# Changing an antibody Fv against a DUF1456 protein

The target is a DUF1456 domain-containing protein from Pasteurellaceae: MDKNTIFAKLFRLTPFSYDIPSFIELMAKSGYSVTKSQINCWQRREGTEKSRPVPDFVFEVIFSYLFERKVKGLEIIPRFEEKNE

The starting Fv, numbered sequentially along each chain (H: heavy, L: light, with target residues unprefixed), is: VH: QVQLVESGGGVVRPGRSLRLSCAASGFTDDPPIMNWVRQAPGKGLEWVAYIITAGDIKYYRDSVKGRFTISRDDSKNTLYLQMNSLRTEDTAVYYCARLEREPDPSGFIPSLTYVWGLGTTVTVSS VL: DIVMTQSPLSLSVTPGEPASISCRSSQSLYNIYYPSDVDWYLQKPGHSPQLLIYLTSKRASGVPDRFSGSGSGTEYTLKISRVEAEDVGVYYCMQDLPGTRTFGQGTKLEIK

Computed backbone of the complex, before any changes:
Amino acid sequence: MDKNTIFAKLFRLTPFSYDIPSFIELMAKSGYSVTKSQINCWQRREGTEKSRPVPDFVFEVIFSYLFERKVKGLEIIPRFEEKNE
Amino acid sequence: QVQLVESGGGVVRPGRSLRLSCAASGFTDDPPIMNWVRQAPGKGLEWVAYIITAGDIKYYRDSVKGRFTISRDDSKNTLYLQMNSLRTEDTAVYYCARLEREPDPSGFIPSLTYVWGLGTTVTVSS
Amino acid sequence: DIVMTQSPLSLSVTPGEPASISCRSSQSLYNIYYPSDVDWYLQKPGHSPQLLIYLTSKRASGVPDRFSGSGSGTEYTLKISRVEAEDVGVYYCMQDLPGTRTFGQGTKLEIK
């Protein structure tokens, strides 16, 4: 399993896959500027057209987010509530 | 070394407009988030707005929505605050700032820099 | 709008004695997208604010270990175990939920 496939599966477990702007904000608050185009390229399997390898810092930020949830006594993988307003 | 310098403040009557500028220098990369924060004379700090430079995502405090617009000129590394329909309660020193938190101490993310400008004074009076 | 309410608004402390400042949010600062926290800033007279505590309990670089933070949900506290003369200024809590930031009103700390 390549890193892009791992990222795509991990990303889908988070609420950020429903709301790309919220992921961009998470990355920005961690000091990294990322775009929607980059996020889309990282979800494509390596070696395919328009794929780009996911940088290591992306995993660092996501795992830090999940770890912080555990430290705060929250569910590590948040339950997705389809509450569209 | 990182520097933020604001300009464009002044004395205006209610209902008028001002445009504040913030020139950034010494950054190695574009800051991911830039803020405007204000402080009325003798009062506390009040966040006004921030922009996430990636994706041009903007947020405002409720009391300024629809009147103020935060923006950034990508080519000039300059942050702006367009202030329309000014009110007396907008009287304050306005700061531009980076307010990103330091990363988790696990060491995964480099230290972030908290930087405040010197401020520019806006006075709205009759 | 999330309101951050600080208590007390003014504090006069004998050097070497402890101090405690509380901050209460109008709603829980936890959310599903991005767990939020409270940061603490000190604004010394005539200076720009400086970060003391981030993520509720983590000290910023160069901040002495006499400063500590704690809290969860709606209640957050900054403690100074032994106040020193250089601690004079106004302390602010700040919430940092996605898409918003709110400072408390400030707590002025003075030396007796």

All structures and outcomes here are computational predictions, with nothing measured in a laboratory.

## The loops around Glu25, Ala28 and Lys29

What do H:Pro32→Leu and L:Arg101→Asp do to the starting design?

Predicted affinity decreases sharply, so the start remains the current lead. There, H:Pro32 in CDR-H1 rests against Ala28 and Gly31, while L:Arg101 in CDR-L3 lies near the similarly charged Lys29. Reversing that charge looks attractive, but the variant has no reliable pose to show what goes amiss or which change is responsible.

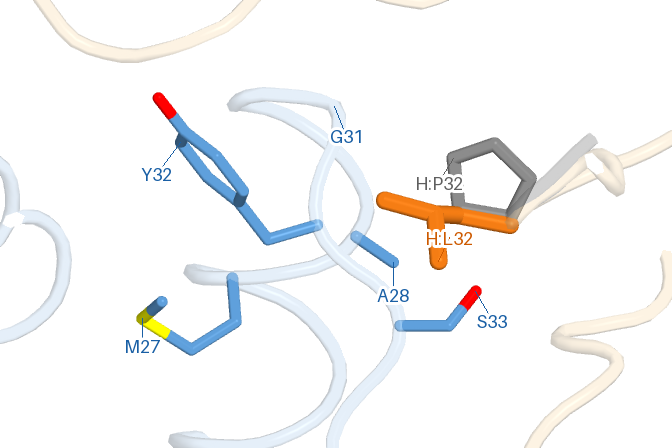
H:Pro32→Leu beside Ala28, Gly31, Tyr32 and Ser33, with the old side chain gray, the new one orange and target residues blue. In every panel, a dashed line is a polar contact in that particular model; the description keeps to bonds found in a majority of the models.

How do H:Ile52→Tyr and L:Asp96→Ser fare?

They give a much poorer predicted binder and are dropped. H:Ile52 in CDR-H2 lies against Glu25, and L:Asp96 in CDR-L3 holds Lys29 through a salt bridge and a backbone hydrogen bond. The variant cannot be placed with confidence, but tyrosine may crowd the site, and serine cannot supply the charge.

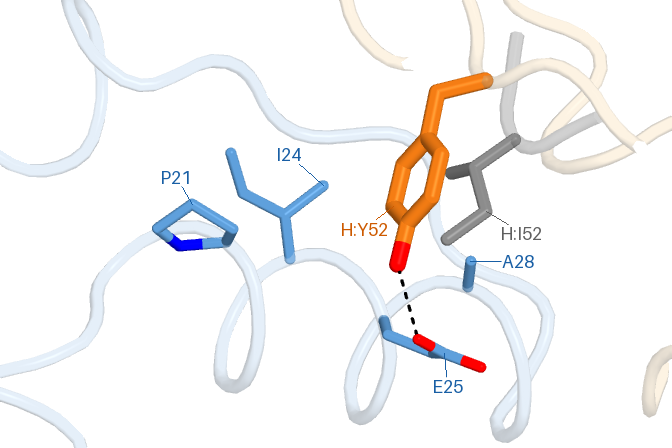
H:Ile52→Tyr near Pro21, Ile24, Glu25 and Ala28.

What about H:Ser106→Arg with L:Asp96→Ile?

The predicted loss is again large. H:Ser106 in CDR-H3 has no consistent target contact, and the variant's pose is uncertain. Both variants lacking L:Asp96 fare badly, suggesting that Lys29 needs its acidic partner, though neither isolates that change.

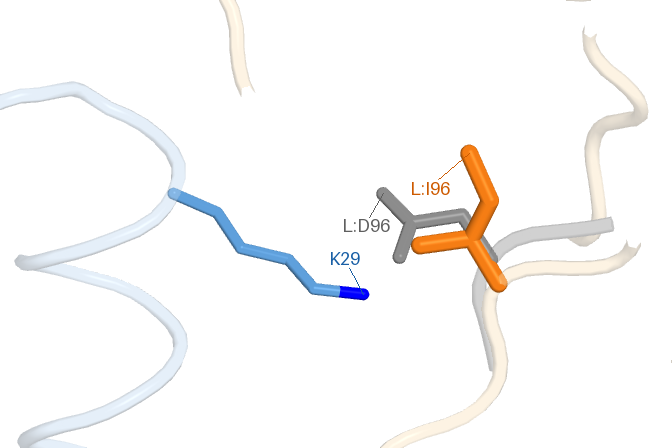
L:Asp96→Ile next to Lys29.

## The stretch from Pro21 to Lys36

What follows from H:Gly55→Asp and H:Arg101→Tyr?

Predicted affinity increases greatly, and this variant becomes the current lead. In CDR-H2, where glycine has no lasting contact, H:Asp55 meets Thr35 and Lys36 and hydrogen-bonds to the Lys36 backbone. In CDR-H3, where arginine only grazes Lys29, H:Tyr101 lies against Ala28 and Gly31 and hydrogen-bonds to the Ala28 backbone.

The pose shifts, adding a salt bridge between L:Asp37 and Lys29 but losing the backbone hydrogen bond between L:Tyr33 and Tyr65. Both changes make the binder less positive near target lysines, which plausibly helps alongside the new bonds, but their contributions cannot be separated.

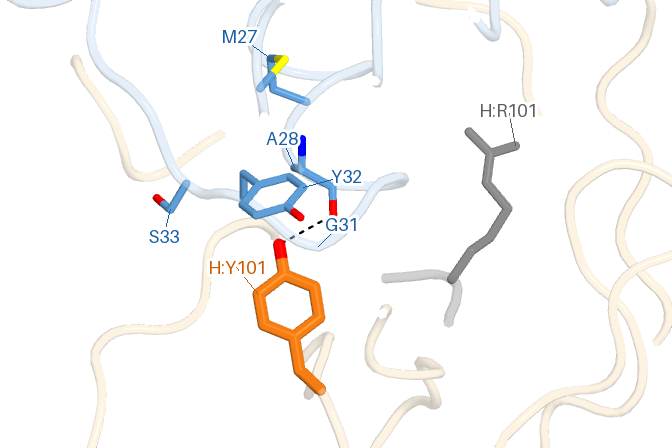
H:Arg101→Tyr beside Met27, Ala28, Gly31, Tyr32 and Ser33.

How does the current lead respond to H:Asp55→Leu and L:Leu55→Trp?

Predicted affinity is far lower, so neither is kept. No dependable pose emerges. Leucine's side chain cannot reproduce the aspartate's bond to the Lys36 backbone, and tryptophan may be too large where L:Leu55, in CDR-L2, just reaches Lys29.

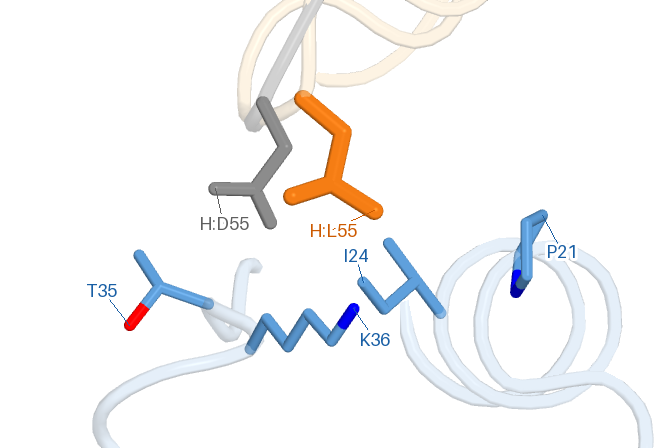
H:Asp55→Leu near Pro21, Ile24, Thr35 and Lys36.

What is the effect of H:Tyr50→Phe and H:Ile57→Tyr, both in CDR-H2?

The pair is predicted to be damaging and is set aside. Without its hydroxyl, H:Phe50 loses the hydrogen bond to Glu25 and hardly reaches that residue. H:Tyr57 keeps the isoleucine's contact with Pro21. The missing bond is a likely cause, although H:Asp55 also loses its hold on Thr35.

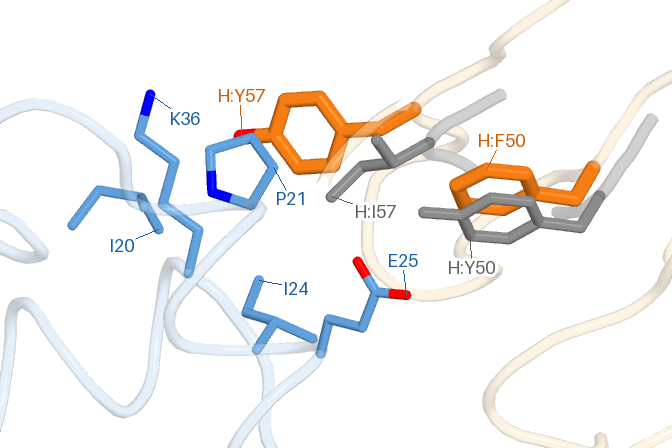
H:Tyr50→Phe and H:Ile57→Tyr with Pro21, Ile24, Glu25 and Lys36.

## CDR-L1 and the surrounding loops

Where do H:Pro32→Ala and L:Tyr34→Phe take the design?

Predicted affinity is essentially unchanged, and the current lead stays. Packing against Ala28 fades to a light touch with alanine, while L:Phe34 in CDR-L1 leaves Leu26 and merely brushes Ser22. New contacts elsewhere, including H:Ile109 and H:Pro110 against Ser30, may compensate.

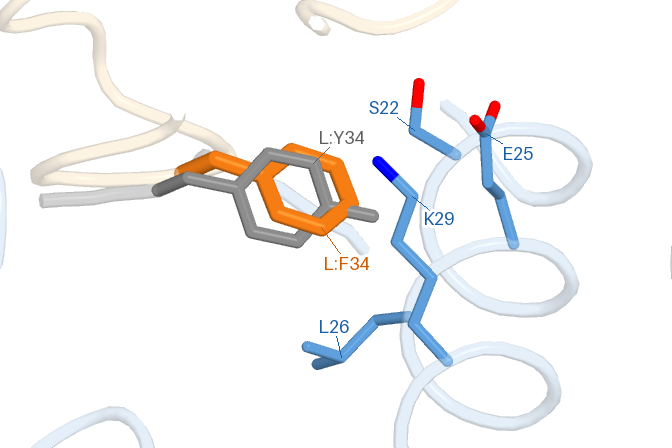
L:Tyr34→Phe near Ser22, Glu25, Leu26 and Lys29.

And H:Ala54→Tyr together with L:Ile32→Arg?

A large predicted loss rules them out. In the current lead, H:Ala54 in CDR-H2 sits against Thr35, and L:Ile32 in CDR-L1 touches Pro15 while its backbone bonds to Tyr65. The variant has no trustworthy pose, but tyrosine may not fit, and arginine may be repelled by nearby Arg69.

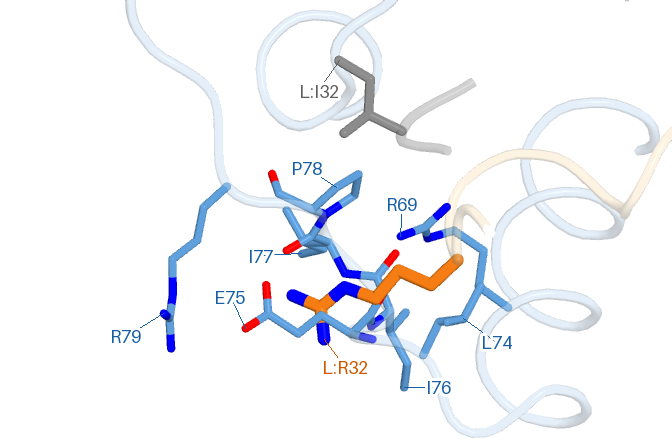
L:Ile32→Arg with Arg69 and the stretch from Leu74 to Arg79.

What happens when H:Tyr50→Phe is paired with L:Arg101→Asn?

Predicted affinity decreases, and the current lead is retained. H:Phe50 still lies against Glu25 but cannot hydrogen-bond to it. L:Arg101 forms a salt bridge with Glu25 in the current lead, whereas asparagine makes no stable contact. Glu25 thus loses two polar partners, which probably outweighs any relief of repulsion near Lys29.

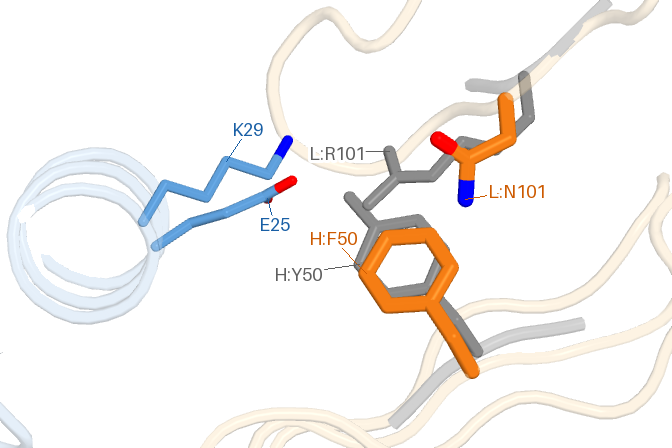
H:Tyr50→Phe and L:Arg101→Asn beside Glu25 and Lys29.

What comes of combining H:Pro32→Leu with L:Ile32→Ser?

This variant is a better predicted binder and becomes the current lead. Where proline reaches only Ala28, the longer H:Leu32 also covers Gly31, Tyr32 and Ser33. L:Ser32 gives up the isoleucine's contacts with Pro15 and Tyr65 and only skims Arg69. Elsewhere, H:Phe108 gains contact with Glu60, while H:Ala54 loosens from Thr35.

The leucine's wider packing is a plausible source of the gain, though serine may contribute. This also suggests that the earlier loss with H:Leu32 owes more to L:Asp101 or to the different background.

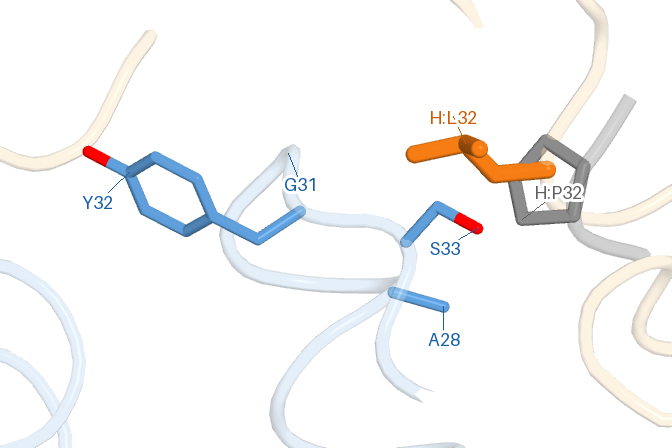
H:Pro32→Leu with Ala28, Gly31, Tyr32 and Ser33.

## The rim of the site and its aromatic contacts

How do H:Asp55→Lys and H:Phe108→Arg affect the current lead?

Predicted affinity decreases steeply, and both are discarded. They replace the aspartate bonded to the Lys36 backbone and the CDR-H3 ring resting on Glu60. With no reliable pose, repulsion between H:Lys55 and Lys36 is only an inference, but both variants that replace H:Asp55 do poorly.

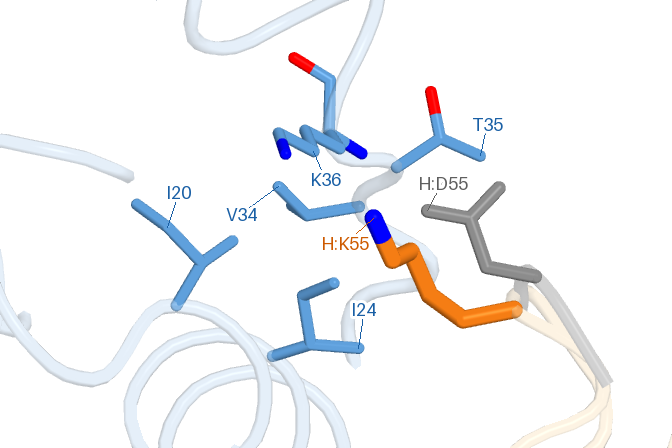
H:Asp55→Lys near Ile24, Val34, Thr35 and Lys36.

What if H:Ala54→Phe accompanies L:Tyr33→Glu?

The result is a far poorer predicted binder, which is not kept. L:Tyr33 in CDR-L1 contacts Pro15, Phe16, Asp19 and Pro78, hydrogen-bonding to Asp19 and, through its backbone, to Tyr65. Glutamate would remove the ring and bring a like charge toward Asp19. Phenylalanine may also overfill the space where H:Ala54 brushes Ile24 and Ser33 through Thr35. The pose is too uncertain to tell these explanations apart.

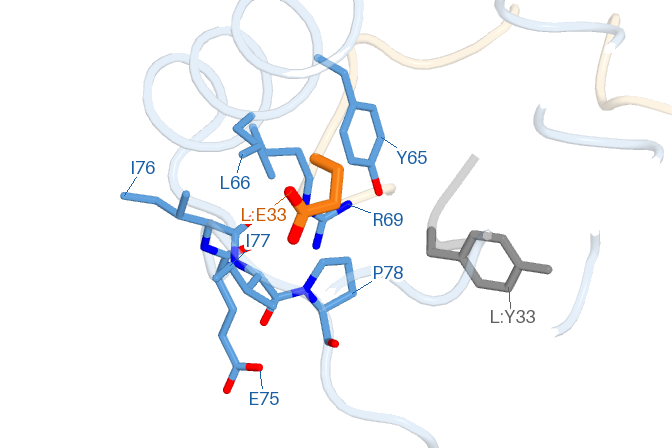
L:Tyr33→Glu with Tyr65, Arg69, Glu75 and Pro78.

How does a variant with H:Pro110→Gln and L:Tyr34→Trp compare?

Its predicted affinity is lower, so the current lead stands. L:Tyr34 nestles against Phe16, Ser22 and Leu26 and bonds to the Leu26 backbone, whereas tryptophan meets Tyr65, Glu68, Arg69 and Leu74. In CDR-H3, glutamine trades proline's Ser30 contact for faint ones with Lys70 and Val71. The pose shifts, and H:Leu32 and H:Tyr101 lose interactions with Ala28, which may explain the loss.

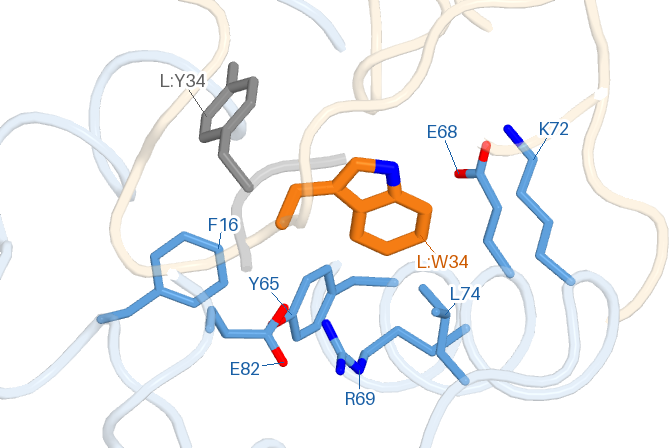
L:Tyr34→Trp among Phe16, Tyr65, Glu68, Arg69 and Leu74.

What do L:Ser32→Ala and L:Ser36→Ala do in CDR-L1?

They are predicted to be tolerated, with no clear gain, and are not carried forward. The serines only graze Arg69 and Lys72, respectively, and the alanines do much the same, with L:Ala32 also brushing Pro15. Neither hydroxyl appears important.

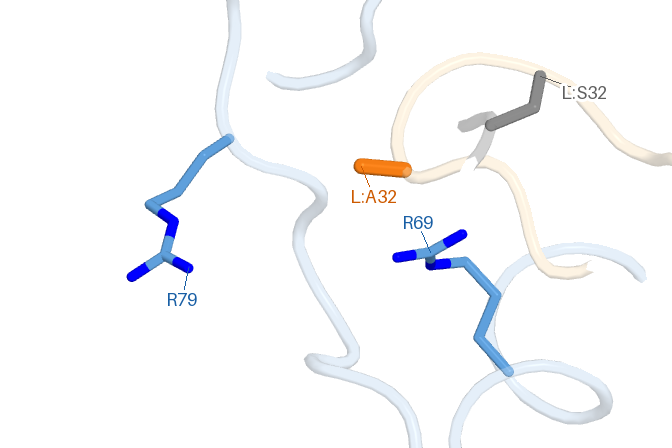
L:Ser32→Ala near Arg69 and Arg79.

What results from H:Tyr59→Asn and L:Gly99→Val?

Predicted affinity is much lower, and the pair is rejected. The direct contacts explain little: asparagine in CDR-H2 loses the tyrosine's faint contacts with Pro21 and Glu25, and valine in CDR-L3 skims Glu25 as glycine does. The damage may be indirect, since L:Asp96 now lies near the like-charged Glu25, and L:Tyr33 loses its Phe16 packing and Asp19 hydrogen bond.

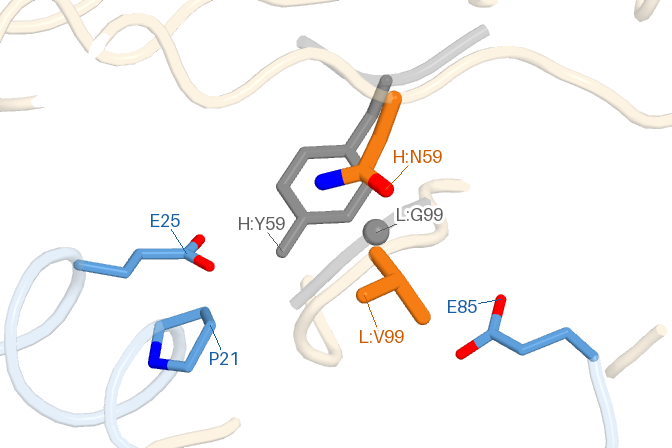
H:Tyr59→Asn and L:Gly99→Val with Pro21, Glu25 and Glu85.

## The whole interface

The best design carries H:Pro32→Leu, H:Gly55→Asp, H:Arg101→Tyr and L:Ile32→Ser. It has a confidently modelled interface and far higher predicted affinity than the start.

Its sequence is: VH: QVQLVESGGGVVRPGRSLRLSCAASGFTDDPLIMNWVRQAPGKGLEWVAYIITADDIKYYRDSVKGRFTISRDDSKNTLYLQMNSLRTEDTAVYYCARLEYEPDPSGFIPSLTYVWGLGTTVTVSS VL: DIVMTQSPLSLSVTPGEPASISCRSSQSLYNSYYPSDVDWYLQKPGHSPQLLIYLTSKRASGVPDRFSGSGSGTEYTLKISRVEAEDVGVYYCMQDLPGTRTFGQGTKLEIK

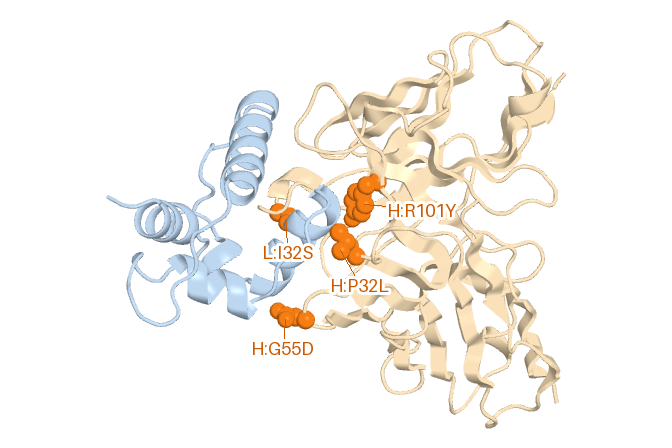
The final complex, with the target pale blue, the binder pale orange and side chains that differ from the start as orange spheres.

What does this target want from a binder?

Because the changes come in pairs, preferences at single positions are inferences. At the central helix, the predictions favor polar partners: acidic L:Asp96 for Lys29, and the H:Tyr50 hydroxyl and basic L:Arg101 for Glu25. From Ala28 to Lys36, they favor hydrophobic packing by H:Leu32, with H:Tyr101 and H:Asp55 hydrogen-bonding to the target backbone. In CDR-L1, they favor tyrosines at L:33 and L:34, whose rings pack around Phe16, although phenylalanine at L:34 is tolerated in an earlier lead.

The predictions favor keeping H:54, L:32 and L:99 small. They argue against tryptophan at L:34, a hydrophobic or positive residue at H:55, an acid at L:33, and depriving Glu25 or Lys29 of their polar partners.